# A nanobody against the transcriptional repressor SdpR

The target is the transcriptional repressor SdpR from Blastopirellula.

Target sequence: MSSAQDPAEIPGADACANYLKALADPHRLQIIRALQQGAMSVSDIALLLELEIANASHHLRVLYHAQIVKTHKDGKFVYYEVNPAFLKSKAASSFDFGCCQFDLRNLE

Starting nanobody, numbered sequentially like the target: EVQLVESGGGLVQAGGSLRLSCVASGIDVEKAFLAWYRQPPGNERDWVATIYRDRTNYADSVKGRFTVSRDNAKNTLYLQMNSLEPEDTATYYCWDFKYNIWGQGTLVTVSS

A model of the two together, with the target as the first chain:
Amino acid sequence: MSSAQDPAEIPGADACANYLKALADPHRLQIIRALQQGAMSVSDIALLLELEIANASHHLRVLYHAQIVKTHKDGKFVYYEVNPAFLKSKAASSFDFGCCQFDLRNLE
Amino acid sequence: EVQLVESGGGLVQAGGSLRLSCVASGIDVEKAFLAWYRQPPGNERDWVATIYRDRTNYADSVKGRFTVSRDNAKNTLYLQMNSLEPEDTATYYCWDFKYNIWGQGTLVTVSS
């Protein structure tokens, strides 16, 4: 019997696992929480989270390769933002990866 | 103790202006990642604007009408709201990223 779920519309386990791996770090969760409020450069993130620039850059690259964030230029600077495909709204609300949803509103 | 206290809400006619204040204690407004949210009656809390360092970001619904700013000497965050419409009616909250705390809110009612 066919369920209410369409297999063609559900992301595979590999894709879901890759998103979860990219989010499995306290700093990366805080980075995403901040980026929901607007685009930020590496230096903005480093200062906000009290990280070395290289550490912040590493975390952003992990998120970028998982396609959770994307980049754009504003003048001479590169800014990161949450990939709009995963947002239902900009305010501290859940991410929707299709296979799962995360709510980061209550992180400290 | 970290505390945020909003004020300046009230009744205003459509097309009018209002400035909200958020006085902070226990955090330095100059360095903090701060935002304004609003909760329309019977609805979820929506993001309005964010300020961090010298960057500001706004929800599309308020761009060009609202301006967030701060006065570091008074440790106060402001929201200047111009060209107000009835749809802007809400309780407005300020919020701090680091401690994830909210103020008590201030009610803005925009009459047509």

Every structure and effect described here comes from computational prediction, not from measurement.

## Tyr52Arg + Phe97Tyr

The binder's Tyr52, in CDR2, lies against target Met40, Asp44 and Leu48 and hydrogen-bonds to the Leu48 backbone. Phe97, in CDR3, covers target Arg33, Ala34, Leu48 and Leu49, and its backbone hydrogen-bonds to Arg33. With both replaced, the binder is predicted to underperform the starting design by far.

The variant has no reliable placement on the target. Both edits bring more polarity to largely nonpolar surfaces, and either could be responsible.

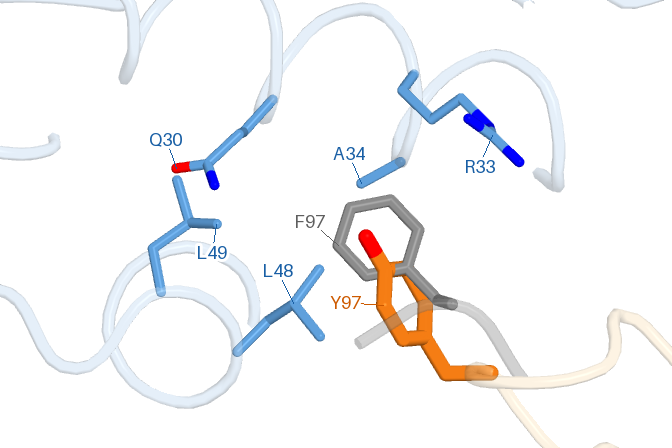
Phe97Tyr near target Arg33, Ala34, Leu48 and Leu49, with the old side chain gray, the new one orange and target residues blue. In every panel, a dashed line is a polar contact in that particular model; the text follows the consensus of the predictions, so the two can differ.

## Thr50Val + Arg53Gln

In CDR2, Thr50 touches target Gln37 and hydrogen-bonds to its backbone, while Arg53 forms a salt bridge with target Asp44 and rests against Leu47. Together, the edits appear to disfavor predicted binding strongly.

No dependable complex emerges. Valine keeps threonine's shape without its hydroxyl, and glutamine lacks arginine's charge, but the two effects cannot be separated.

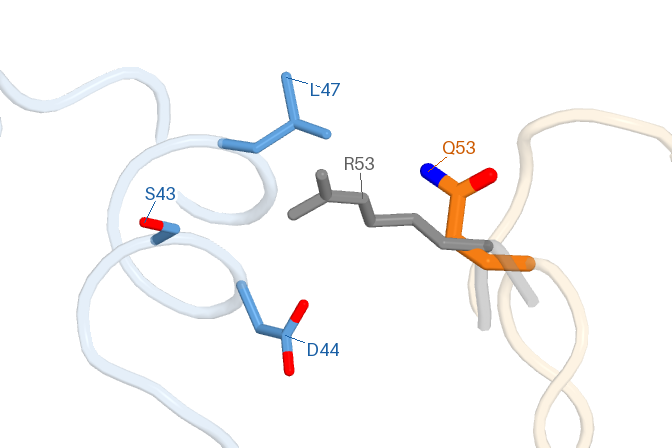
Arg53Gln beside target Ser43, Asp44 and Leu47.

## Arg53Asp + Lys98His

Both original residues form salt bridges: Arg53 with target Asp44, and CDR3's Lys98 with target Glu50. In binding the target, this pair of edits presumably leaves the binder far inferior to the current lead, still the starting design.

The binding geometry is again uncertain. Aspartate may repel Asp44, and histidine, short and mostly neutral, is probably a poor partner for Glu50.

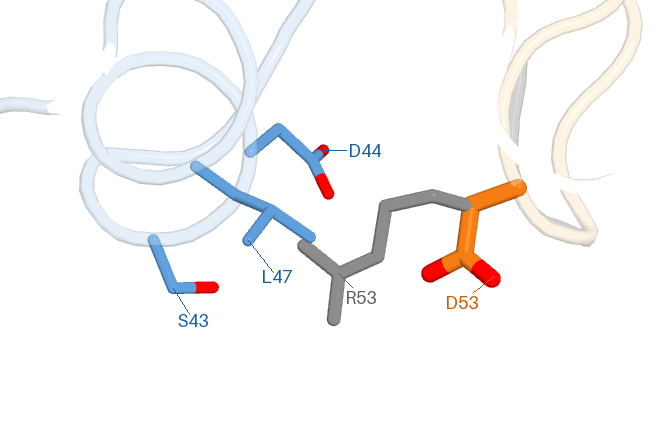
Arg53Asp near target Asp44 and Leu47, with the variant superimposed on the earlier design's pose.

## Tyr52Arg + Arg55Asn

Tyr52 covers target Met40, Asp44 and Leu48. Arg55, also in CDR2, makes a salt bridge with target Asp74 and both touches and hydrogen-bonds to Tyr79, on a strand. The edited binder is expected to fall far short of the current lead.

It settles into no convincing position. The recurrence of Tyr52Arg suggests that the ring matters, although the edit is not tested alone.

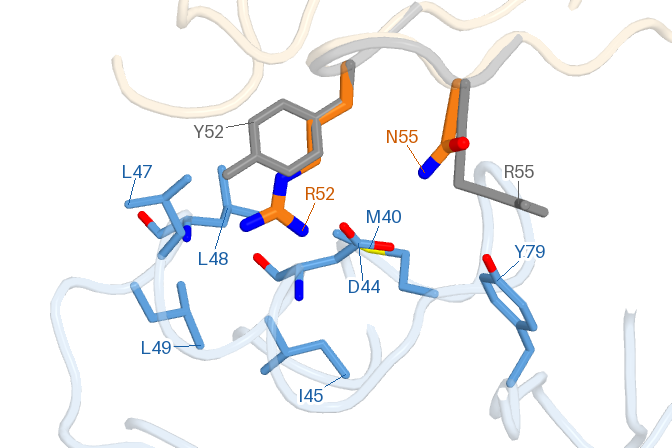
Tyr52Arg + Arg55Asn near target Met40, Asp44, Leu48 and Tyr79, with the variant superimposed on the earlier design's pose.

## Tyr52Ala

This edit trims to a methyl group the side chain that spans target Met40, in a loop, and the helical Asp44 and Leu48. On its own, it appears highly unfavorable to predicted binding.

The complex can no longer be modelled with confidence. Alanine probably leaves too much of this surface uncovered, which marks binder position 52 as an anchor.

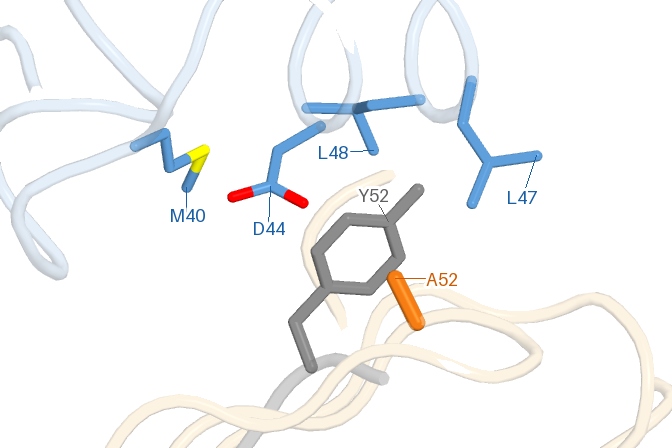
Tyr52Ala facing target Met40, Asp44, Leu47 and Leu48.

## Tyr52Phe

Here Tyr52 loses only its hydroxyl, the group able to hydrogen-bond to the target's Leu48 backbone. The edit presumably makes the binder superior to the current lead in binding, and it is carried forward.

Phe52 still contacts target Met40, Asp44 and Leu48. The bond to Leu48 is gone, as is one between framework Trp47 and target Gln37. The ring thus seems to be what counts: a partly buried hydroxyl must shed water, and its hydrogen bond may not repay that cost.

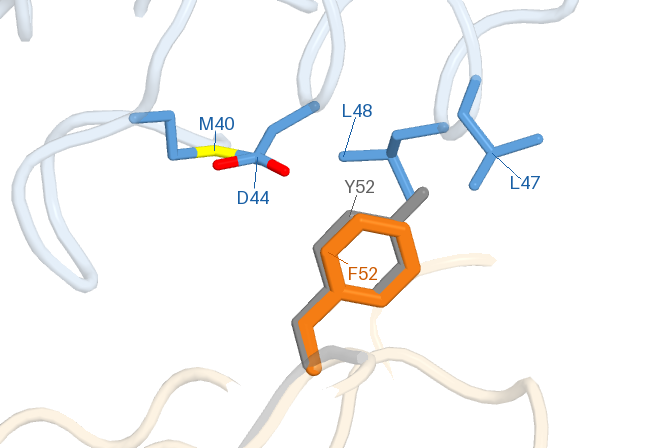
Tyr52Phe against target Met40, Asp44, Leu47 and Leu48.

## Phe33Tyr + Arg53Asn

The binder's Phe33, in CDR1, touches target Ala34, Gln37, Met40 and Leu48, while Arg53 pairs with target Asp44. The variant is predicted to outperform the current lead and takes its place.

Tyr33 hydrogen-bonds to the Ala34 backbone and keeps its contacts except with Gln37. Asn53 hydrogen-bonds to Asp44, and the binder's Arg55 now supplies the salt bridge to that residue. Neither edit can be credited alone, but position 53 evidently need not be charged, perhaps because a neighbor can take over.

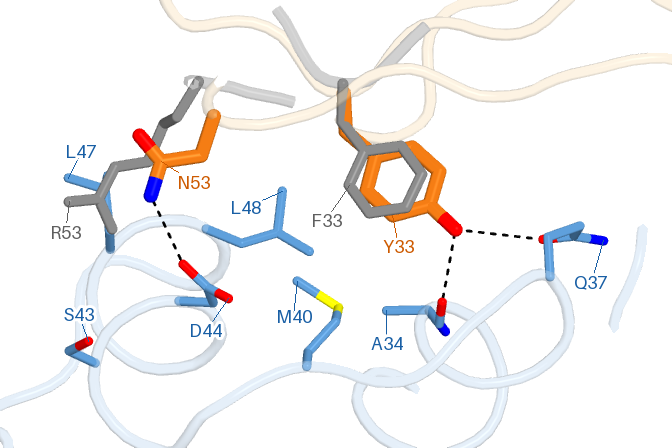
Phe33Tyr + Arg53Asn among target Ala34, Gln37, Met40, Asp44 and Leu48.

## Phe52Tyr

Phe52 now lies across target Met40, Asp44, Leu47 and Leu48. Restoring its hydroxyl, with no other change, appears to disfavor predicted binding.

Tyr52 hydrogen-bonds to the backbones of target Asp44 and Leu48 but leaves Leu47, and Arg55 gains a bond to the target's Ala39 backbone. Phenylalanine is thus preferred in both backgrounds, suggesting that nonpolar fit is worth more here than added hydrogen bonds.

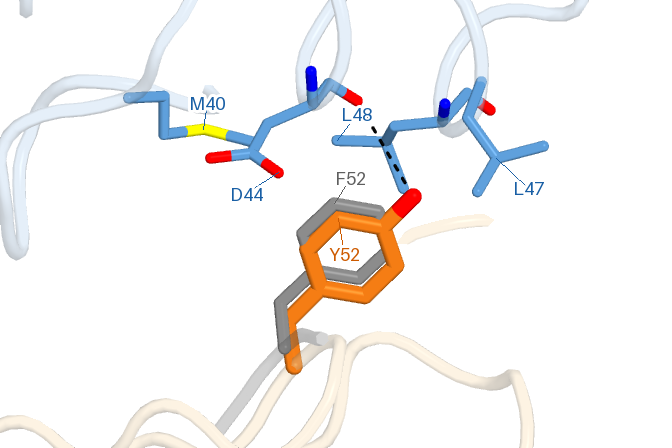
Phe52Tyr beside target Met40, Asp44, Leu47 and Leu48.

## Asp28Thr + Tyr33Leu

In CDR1, Asp28 has no lasting contact with the target, whereas Tyr33 touches target Ala34, Met40 and Leu48 and bonds to the Ala34 backbone. The two edits presumably yield a better binder than the current lead, and both are kept.

Thr28 likewise stays clear, and Leu33 sits against target Gln37 and Leu48. The binder's Thr50 and Trp95 gain contact with Gln37, Thr50 also by a hydrogen bond, while Trp47 leaves Gln37 and Phe52 leaves Met40. The smaller leucine may let Gln37 settle in differently, though removing Asp28's charge could also contribute.

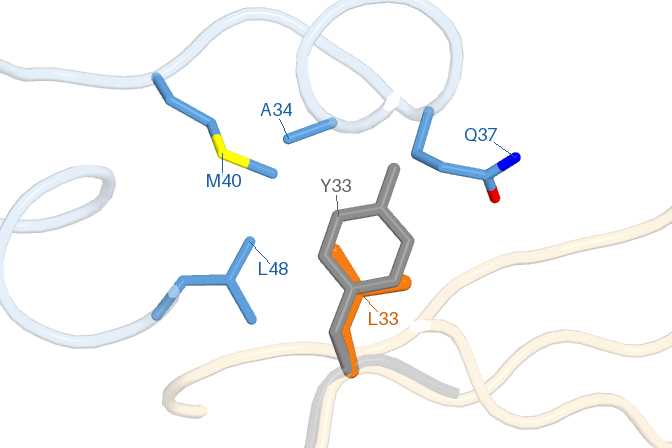
Tyr33Leu near target Ala34, Gln37, Met40 and Leu48.

## Phe97Gln

The binder's Phe97 bridges two target helices, touching Arg33 and Ala34 on one and Leu48 and Leu49 on the other. With glutamine there, the binder is predicted to perform far below the current lead.

Gln97 keeps the contacts with Arg33 and Ala34 and adds hydrogen bonds to target Gln30, but reaches neither leucine. The new polar bonds probably cannot replace that hydrophobic contact, even though Leu33 and Phe52 both pick up target Met40.

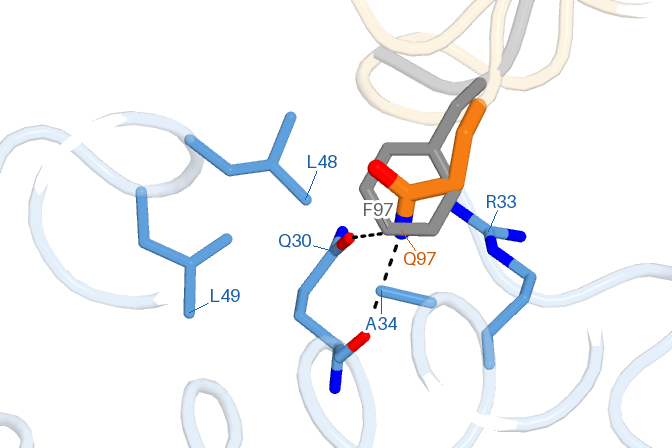
Phe97Gln among target Gln30, Arg33, Ala34, Leu48 and Leu49.

## Phe52Val + Asn100Leu

Phe52 rests on target Asp44, Leu47 and Leu48, and CDR3's Asn100 hydrogen-bonds to the backbone of Arg105, near the target's C-terminus. In combination, the edits appear to weaken predicted binding greatly.

Val52 reaches only target Met40, and Leu100 leans on Arg33 instead of bonding to Arg105. The binder also loses hydrogen bonds from Asn57 to the Gln37 backbone and from the Phe97 backbone to Arg33. Valine may be too small and leucine cannot replace an amide, but their separate costs are unknown.

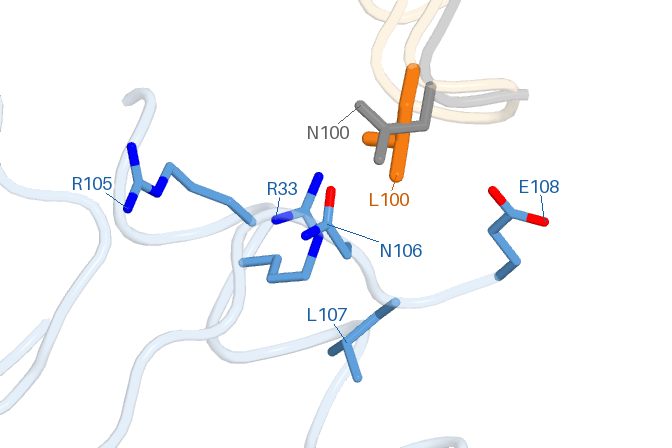
Asn100Leu near target Arg33, Arg105, Asn106 and Leu107.

## Leu33Phe + Phe52Pro

Leu33 touches target Gln37 and Leu48, and Phe52 adjoins it on Leu48 while also covering Asp44 and Leu47. The edits presumably make this binder much inferior to the current lead.

No trustworthy bound arrangement is found. Since earlier leads accommodate Phe33, proline is the likelier cause: it removes the aromatic ring and may distort CDR2.

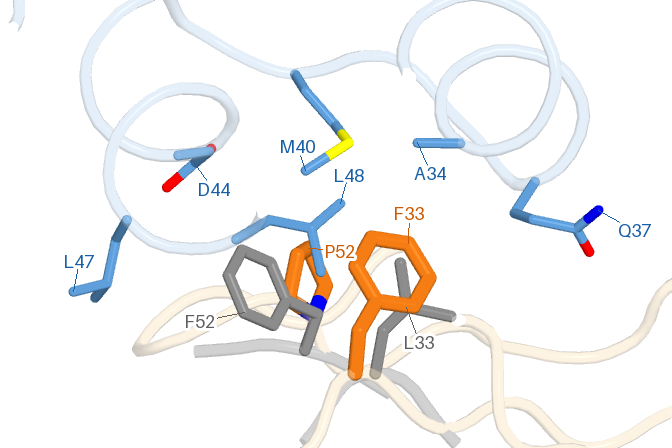
Leu33Phe + Phe52Pro near target Gln37, Met40, Asp44, Leu47 and Leu48.

## Asn100Tyr

The small amide of Asn100, which bonds to the target's Arg105 backbone, gives way to a phenol. The binder is expected to underperform the current lead.

Tyr100 retains a bond to that backbone and also touches and hydrogen-bonds to target Arg33. These contacts do not explain the decline.

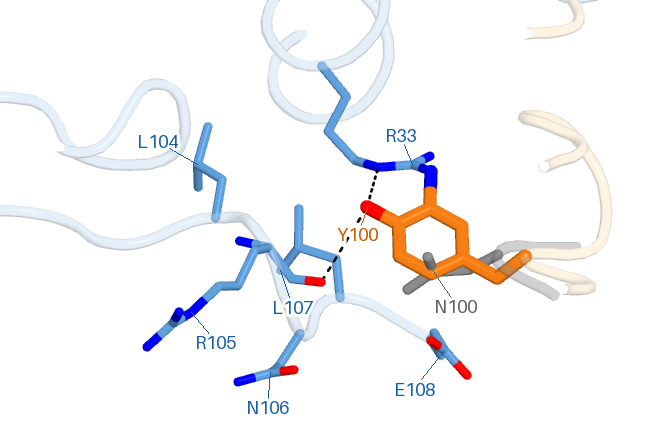
Asn100Tyr beside target Arg33, Arg105, Asn106 and Leu107.

## Asn53Ser + Phe97Ile

Asn53 hydrogen-bonds to target Asp44, and Phe97 spans target Arg33, Ala34, Leu48 and Leu49. Taken together, the edits appear strongly detrimental to predicted binding.

Ser53 makes no steady contact. Ile97 keeps the backbone bond to Arg33 and touches Arg33 and Gln37, but misses Ala34 and both leucines. The parallel with Phe97Gln suggests that the ring's reach matters as well as its hydrophobicity, although the lost Asp44 bond may share the blame.

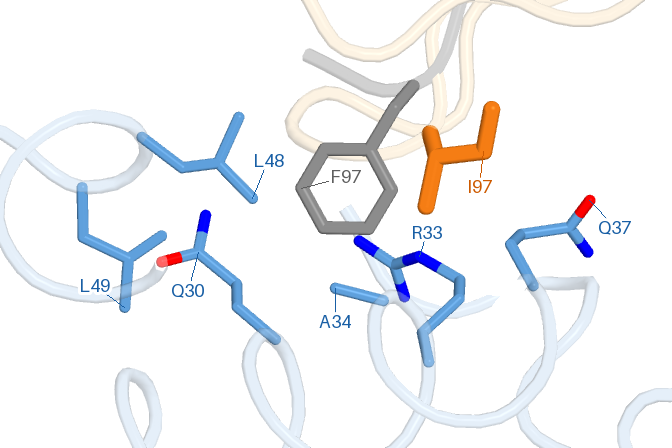
Phe97Ile among target Arg33, Ala34, Gln37, Leu48 and Leu49.

## Arg55Asn + Asn100Gly

Arg55 provides the salt bridge to target Asp44, and Asn100 the bond to the Arg105 backbone. In binding the target, the variant is presumably inferior to the current lead.

Asn55 only grazes Asp44, Gly100 has no persistent contact, and Asn53 also loses its bond to Asp44. Arg55 may help hold that polar cluster together, but its role is not isolated.

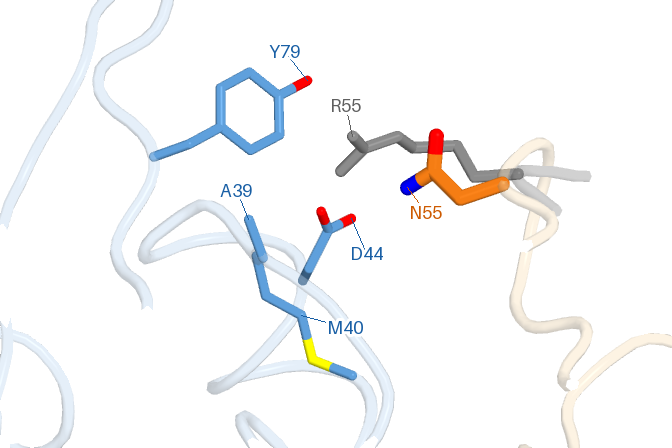
Arg55Asn near target Ala39, Met40, Asp44 and Tyr79.

## Phe52Leu + Trp95Gln

Phe52 covers target Asp44, Leu47 and Leu48, while CDR3's Trp95 lies against target Gln37. Without these rings, the binder is predicted to trail the current lead by a wide margin.

Leu52 contacts Met40 and Asp44 but neither target leucine, and Gln95 merely brushes Arg33 and Gln37. The binder's Leu33 and Asn57 also let go of Gln37, although Thr50 gains a bond to its backbone. Losing either broad, flat surface could loosen the fit.

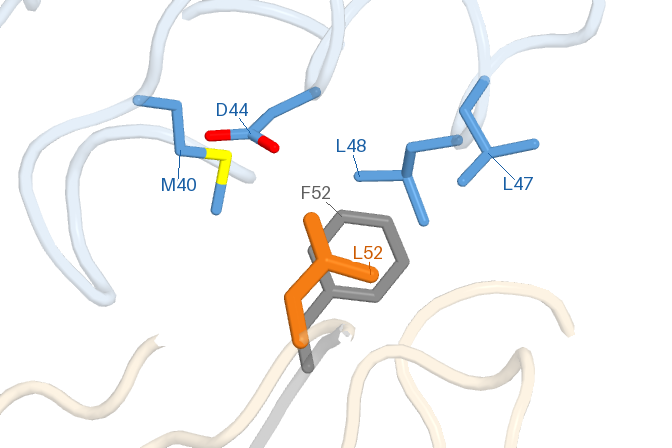
Phe52Leu facing target Met40, Asp44, Leu47 and Leu48.

## What the target wants from a binder

The best design overall carries Asp28Thr + Phe33Leu + Tyr52Phe + Arg53Asn. It is predicted to bind far better than the starting nanobody, and its interface is modelled with moderate confidence.

Final sequence: EVQLVESGGGLVQAGGSLRLSCVASGITVEKALLAWYRQPPGNERDWVATIFNDRTNYADSVKGRFTVSRDNAKNTLYLQMNSLEPEDTATYYCWDFKYNIWGQGTLVTVSS

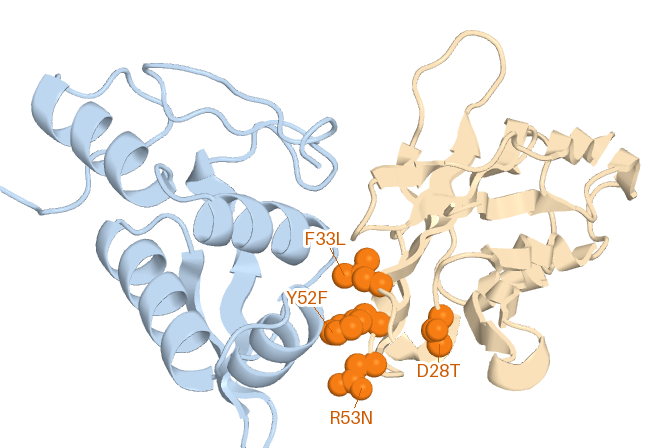
The whole final complex, with the target pale blue, the binder pale orange and side chains that differ from the start as orange spheres.

The predictions favor phenylalanine at binder positions 52 and 97, covering the target's Leu47, Leu48 and Leu49, with support from a nonpolar residue such as leucine at 33. Around target Gln37, the favored design combines the ring of Trp95 with hydrogen bonds from Thr50, Asn57 and framework Tyr37. It meets the target's acids with donors and positive charge, Asn53 and Arg55 for Asp44 and Lys98 for Glu50, and offers the small, polar Asn100 to the Arg105 backbone. Most of these polar preferences rest on modelled contacts or paired edits and are less certain.

The predictions most clearly disfavor shrinking position 52 or giving position 97 a polar side chain. They also argue against a hydroxyl on the ring at 52, tyrosine at 100 and, more tentatively, an acid facing Asp44. On this surface, extra hydrogen bonds are not expected to make up for leaving the target's leucines uncovered.